The target is a DNA-binding response regulator from Micrococcales, and the sequence used here may represent just one of its domains.

Target sequence: MNPHLQLPALSERETEVLQQLGRGKSNAEIAHALHLAPGTVKIHLGSIMAKWDVRDRVQVVLLAAKAGLIRLS

The binder is a minibinder of 89 residues, which starts as: SEHAARLARAALREMRERIQEYRERGELPPEERRAALRRMRRNLPLSVELLEILYRQSPSPEIRRILRQGRRLYRRVVAAAEEAEAAAQ

Predicted complex (target, then binder):
Amino acid sequence: MNPHLQLPALSERETEVLQQLGRGKSNAEIAHALHLAPGTVKIHLGSIMAKWDVRDRVQVVLLAAKAGLIRLS
Amino acid sequence: SEHAARLARAALREMRERIQEYRERGELPPEERRAALRRMRRNLPLSVELLEILYRQSPSPEIRRILRQGRRLYRRVVAAAEEAEAAAQ
């Protein structure tokens, strides 16, 4: 984690969703990869957004990359 | 990488969706229009920042085109916001 950027901790399932999101997957693709219902993925993304106080999935990806939680390349 | 291109396409799609949602609200009272444009002006740069990072880390013609499009969309929102603010004076 970037020591200058502190983010509330994610659950195990939220972390799995975040990793797939960093690979550019859609909600349907994430649901398939993690064996979840599509609505469940939307709930996890909503939880991440609420925890990190961001408004959309692009902001989730940006913050995660800045914090070192995912790699973009 | 394939991940960077997928993310770049998603970021541009999100920018277009935010702008389209604004357009679908139709004619707005002047103050509501200014507020909507200020919100987009505050939020769209995050998408452009992601595109810039993706291009720097994974340069490709596709990501370059997407970044140019994202920058153009943002500049149009800024111009509209500035016009709306000037009209209020």

The site on the target combines a hydrophobic patch, formed by Val58, Val61, Leu62 and Leu72, with a neighboring turn around Gly24. Charged and polar residues border it, among them Glu29, Arg55, Asp56, Gln59 and Lys66. The binder meets this surface with its first two helices. Each step below makes one mutation in the working design, the best sequence found up to that point, and is judged against it. All structures and effects described come from a structure prediction model, and real binding may differ.

The first step changes leucine 50 to isoleucine, and predicted affinity falls sharply. Leu50, on the binder's second helix, rests against Val58 and Val61 of the target. With isoleucine, the model cannot place the binder with confidence, so there are no new contacts to examine. The two residues are equal in size and similarly hydrophobic, but isoleucine branches at the beta carbon, next to the backbone. That shape probably fits the valines less well and is also less favorable in a helix. Leu50 stays.

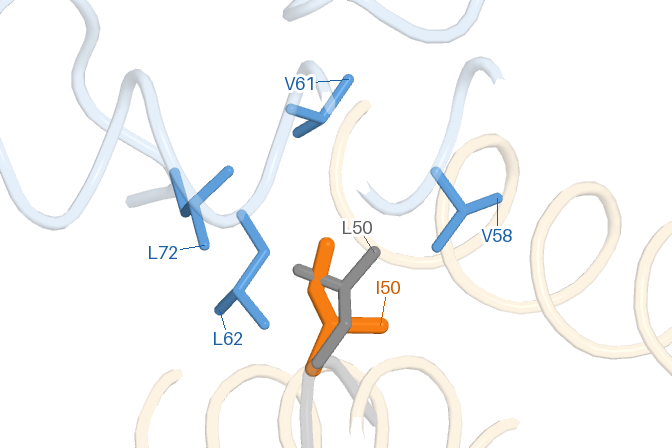
Leucine 50 to isoleucine near target Val58, Val61, Leu62 and Leu72, with the old side chain in gray, the new one in orange and the target's residues in blue. Here and below, any dashes link polar atoms that lie close in one sampled model; the discussion ignores those that don't recur across predictions.

Mutating arginine 6 to glutamate is predicted to weaken binding. From the first helix, Arg6 lies against the target's Gly24, donates a hydrogen bond to its backbone and forms a salt bridge with Glu29. The glutamate variant has no reliably modelled binding position. A likely reason is that glutamate cannot donate the hydrogen bond and brings a negative charge toward Glu29, turning attraction into repulsion. The working design keeps its arginine.

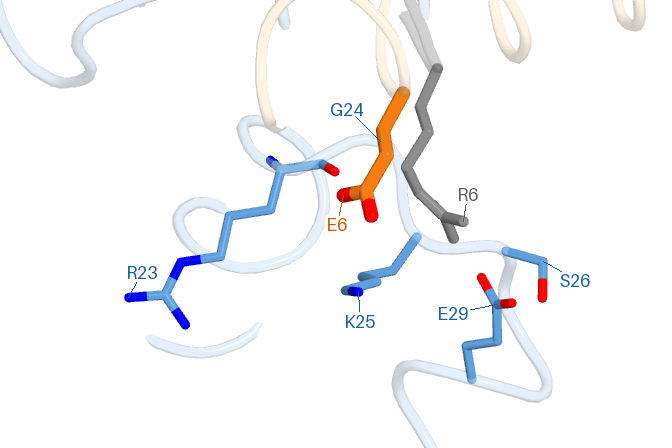
Arginine 6 to glutamate, shown with target residues Arg23 to Ser26 and Glu29.

The next step, asparagine 43 to aspartate, is predicted to stabilize the complex. Asn43, on the second helix, only grazes the target's Arg55 and Gln59, whereas Asp43 forms a salt bridge with Arg55. The side chain keeps nearly the same shape, so the added charge is the probable source of the gain. In the starting design, the binder's Arg39 and Arg42 both lie close to Arg55, and an acidic residue may help offset this concentration of positive charge. Asp43 enters the working design.

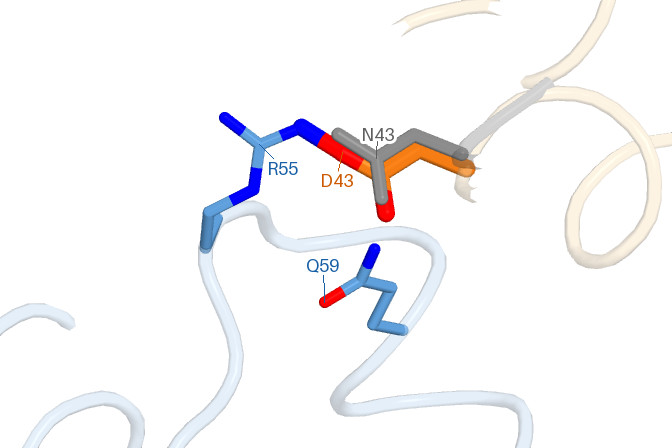
Asparagine 43 to aspartate, with Arg55 and Gln59 of the target.

Changing leucine 50 to methionine is expected to reduce affinity. Methionine still lies against the target's Val58 and Val61, but the binder's Leu7 loses its contact with Val61. The longer, more flexible side chain may disturb the way the two helices share this patch. Together with the isoleucine result, this suggests that hydrophobicity alone is not enough at position 50, and leucine is retained.

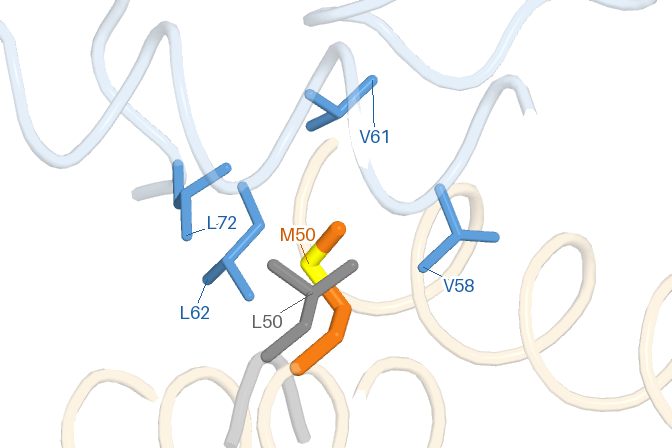
Leucine 50 to methionine among the target's Val58, Val61, Leu62 and Leu72.

Replacing the residue at position 6, arginine 6 to tyrosine, is predicted to destabilize the complex greatly. Where arginine engages the target's Gly24 and Glu29, tyrosine leaves the binder's placement uncertain. Its hydroxyl group can donate a hydrogen bond, but it has no positive charge to offer Glu29, and a rigid ring may be hard to accommodate against the turn. The mutation is discarded.

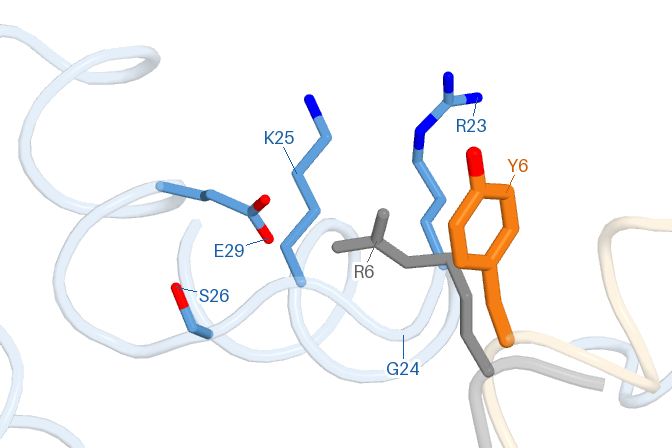
Arginine 6 to tyrosine beside the target's Arg23, Gly24, Lys25, Ser26 and Glu29.

With the mutation of glutamate 14 to aspartate, predicted affinity is essentially unchanged. Glu14, on the first helix, touches the target's Val58 but carries its negative charge close to Asp56. The shorter aspartate withdraws from Asp56 and keeps only slight contact with Val58. Elsewhere, the binder's Arg18 gains a salt bridge with Asp56 and its Arg42 settles against Arg55, while Asp43 comes unfavorably near Asp56. These gains and losses may roughly cancel, and Glu14 remains in place.

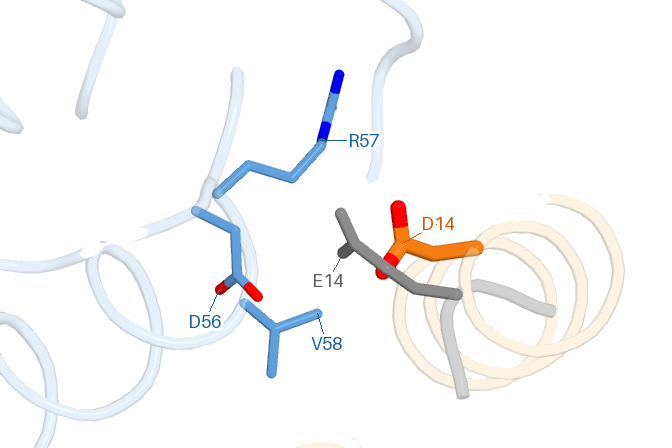
Glutamate 14 to aspartate, with target residues Asp56, Arg57 and Val58.

A step from glutamine 57 to arginine likewise leaves the predicted stability of the complex about the same. This position on the binder's second helix lies at the edge of the interface, where either side chain merely brushes Leu72 and Ser73 at the target's C-terminus. The added charge finds no salt bridge, which probably explains its lack of effect. The binder keeps Gln57.

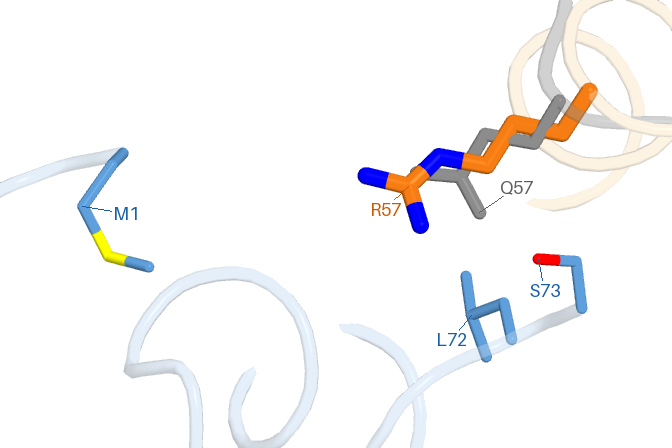
Glutamine 57 to arginine in the binder, shown with the target's Met1, Leu72 and Ser73.

Substituting arginine 6 to lysine has no appreciable effect on predicted binding. Lysine preserves the contact with the target's Gly24 and the salt bridge with Glu29, although the backbone hydrogen bond disappears. Farther along, the binder's Glu14 trades its contact with Val58 for a salt bridge with the target's Arg57, and Asp43 moves near the like charge of Asp56. Set beside the glutamate and tyrosine variants, lysine suggests that a positive charge on a long, flexible side chain matters more here than the hydrogen bond. With nothing gained, Arg6 is kept.

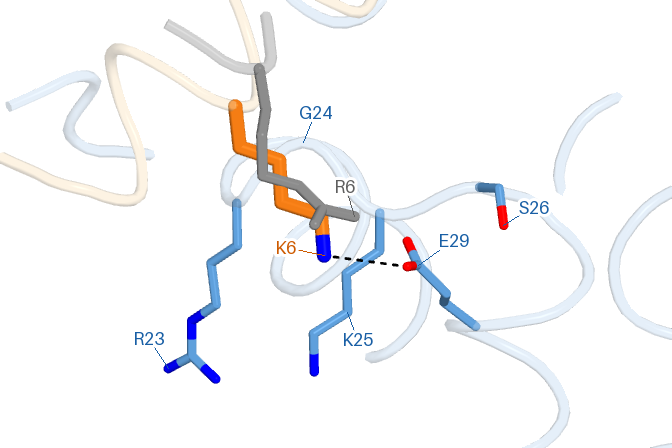
Arginine 6 to lysine, drawn with Arg23 through Ser26 and Glu29 of the target.

Mutation of leucine 7 to glutamate is expected to reduce affinity substantially. Leu7 extends from the first helix to the target's Gly24 and Val61, linking the turn to the hydrophobic patch. Once it is replaced, the model finds no dependable arrangement of the two proteins. A carboxylate in this space would probably have to shed water without gaining a compensating partner. The mutation is not carried forward.

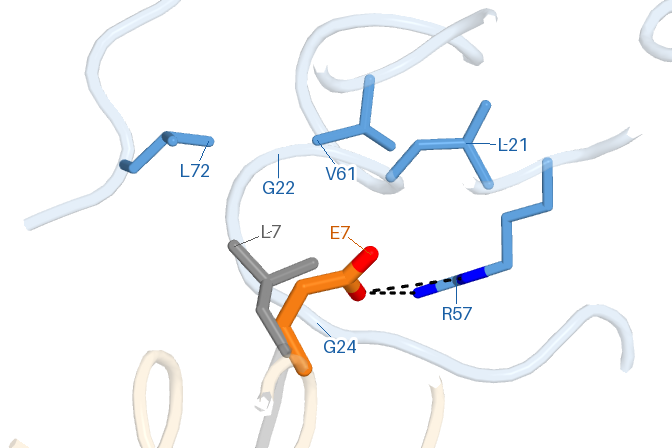
Leucine 7 to glutamate, with target Leu21, Gly22, Gly24, Arg57, Val61 and Leu72.

When the mutation is instead leucine 7 to lysine, predicted affinity again drops steeply. Lysine has a hydrocarbon stem that might stand in for leucine against the target's Gly24 and Val61, yet its complex is also too uncertain to interpret. Because both signs of charge fare badly, the position appears to need a nonpolar side chain. Leu7 stays in the working design.

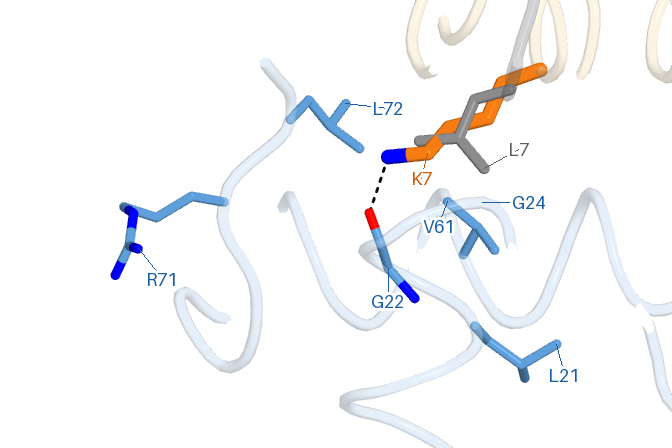
Leucine 7 to lysine, with target Leu21, Gly22, Gly24, Val61, Arg71 and Leu72.

The following step takes leucine 54 to phenylalanine and is predicted to weaken binding markedly. Leu54, on the second helix, makes a hydrophobic contact with the target's Leu72. Phenylalanine is also hydrophobic, but no binding geometry emerges with confidence. Its larger, flat ring may crowd the target or the binder's own helices, although there are no contacts to confirm this. Leucine is retained.

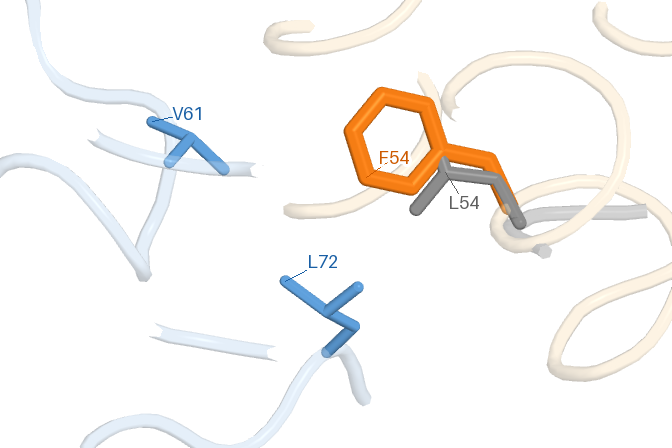
Leucine 54 to phenylalanine near Val61 and Leu72 of the target.

Changing serine 47 to alanine is predicted to stabilize the complex greatly. At this position on the second helix, both residues make only marginal contact with the target's Val58, so direct contact does not explain the size of the effect. The visible difference is one helical turn away, where the binder's Asp43 now rests against Arg55 and forms a hydrogen bond with Gln59. Alanine favors helices more than serine does, and the mutation removes a hydroxyl group from beside a nonpolar surface. Either change could help this part of the helix seat more closely. Ala47 joins Asp43 in the working design.

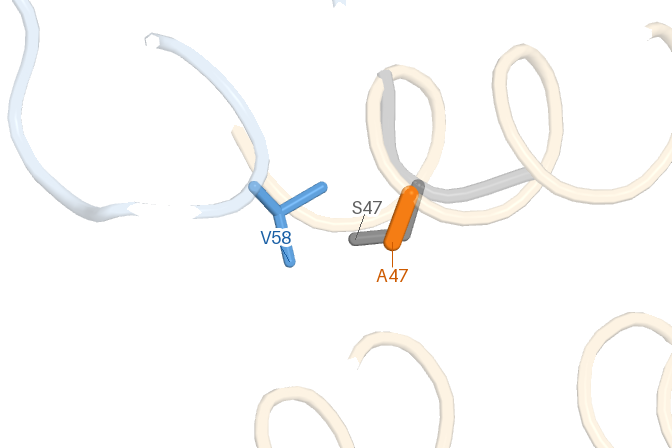
Serine 47 to alanine next to the target's Val58.

The mutation of leucine 50 to isoleucine is then tried in this new background, and it is once more expected to reduce affinity severely. Leucine's contacts with the target's Val58 and Val61 again give way to an uncertain complex. Asp43 and Ala47 do not compensate, which supports the inference that the beta-branched shape is a poor fit here. Leu50 remains.

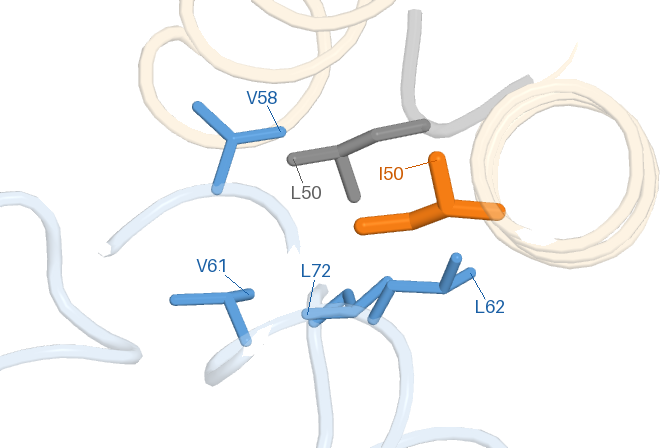
Leucine 50 to isoleucine, with the target residues Val58, Val61, Leu62 and Leu72.

Mutating glutamate 14 to arginine is predicted to destabilize the complex. In the working design, Glu14 touches the target's Val58 and Asp56, despite sharing the latter's charge. Arginine replaces that repulsion with a salt bridge to Asp56 and keeps the Val58 contact, while the binder's Leu50 loses touch with Val58. The bulky guanidinium group may shift the surrounding packing, but the contacts do not fully account for the result. A new salt bridge is no guarantee of a better design, and this one is not adopted.

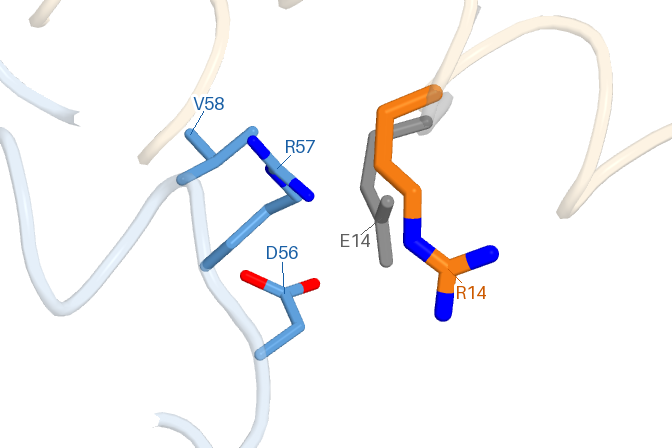
Glutamate 14 to arginine, shown with the target's Asp56, Arg57 and Val58.

On changing glutamate 14 to lysine, predicted affinity rises. Lysine lies against the target's Asp56 and Val58, as glutamate does, but without the repulsion, and no salt bridge is modelled for it. Charge alone cannot be the explanation, since arginine is also positive and aspartate also moves away from Asp56. Lysine may succeed by combining a compatible charge with a slender chain long enough to lie along Val58. Lys14 is carried forward.

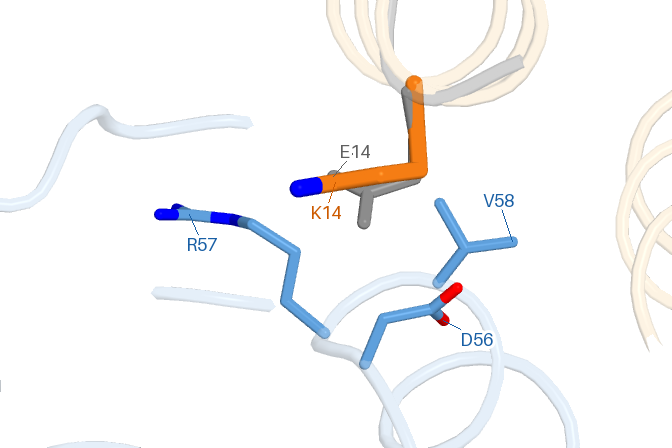
Glutamate 14 to lysine, with Asp56, Arg57 and Val58 on the target.

A step from leucine 46 to arginine is predicted to weaken binding. Leu46, on the second helix, contacts the target's Gln59 and Leu62. Arginine reaches the same residues but gains no salt bridge, and the binder's Ala11 loses its contact with Val58. A long, charged side chain probably covers Leu62 less well and may displace the binder slightly. Leu46 is kept.

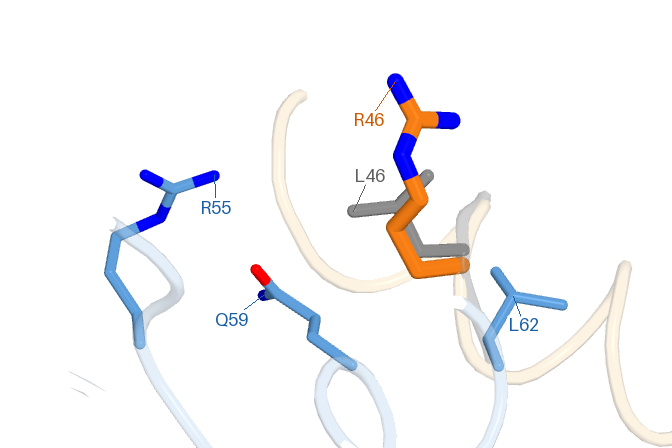
Leucine 46 to arginine near the target's Arg55, Gln59 and Leu62.

The best design overall thus carries three mutations: asparagine 43 to aspartate, serine 47 to alanine and glutamate 14 to lysine. Its interface is modelled with confidence, and it is predicted to bind much more strongly than the starting design.

Final sequence: SEHAARLARAALRKMRERIQEYRERGELPPEERRAALRRMRRDLPLAVELLEILYRQSPSPEIRRILRQGRRLYRRVVAAAEEAEAAAQ

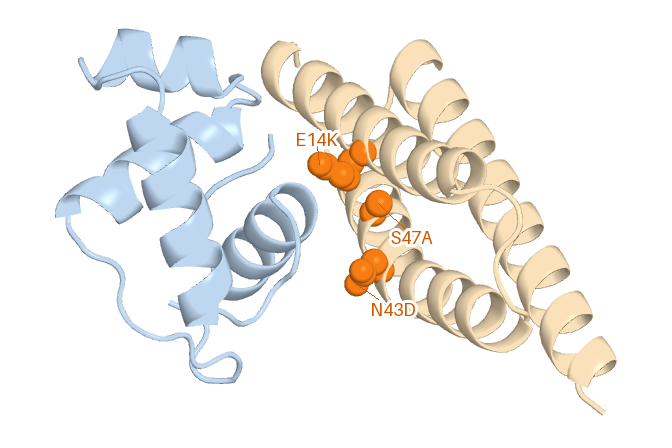
The final complex, with the target in pale blue, the binder in pale orange and the side chains that differ from the start as orange spheres.

For this target, the predictions favor a nonpolar center built from binder leucines: Leu7 against Gly24 and Val61, Leu46 against Gln59 and Leu62, Leu50 against Val61 and Leu62, and Leu54 against Leu72. Beside the target's Val58, they prefer alanine to serine at position 47. Around this center they favor matched charges, with arginine or lysine at position 6 for Glu29, aspartate at 43 for Arg55 and Gln59, and lysine at 14 beside Asp56. The binder's Arg18 and Glu49 add modelled salt bridges to Asp56 and Lys66, although neither is tested by mutation. The predictions disfavor charged residues at positions 7 and 46, isoleucine or methionine at 50, phenylalanine at 54, glutamate or tyrosine at 6, and arginine at 14.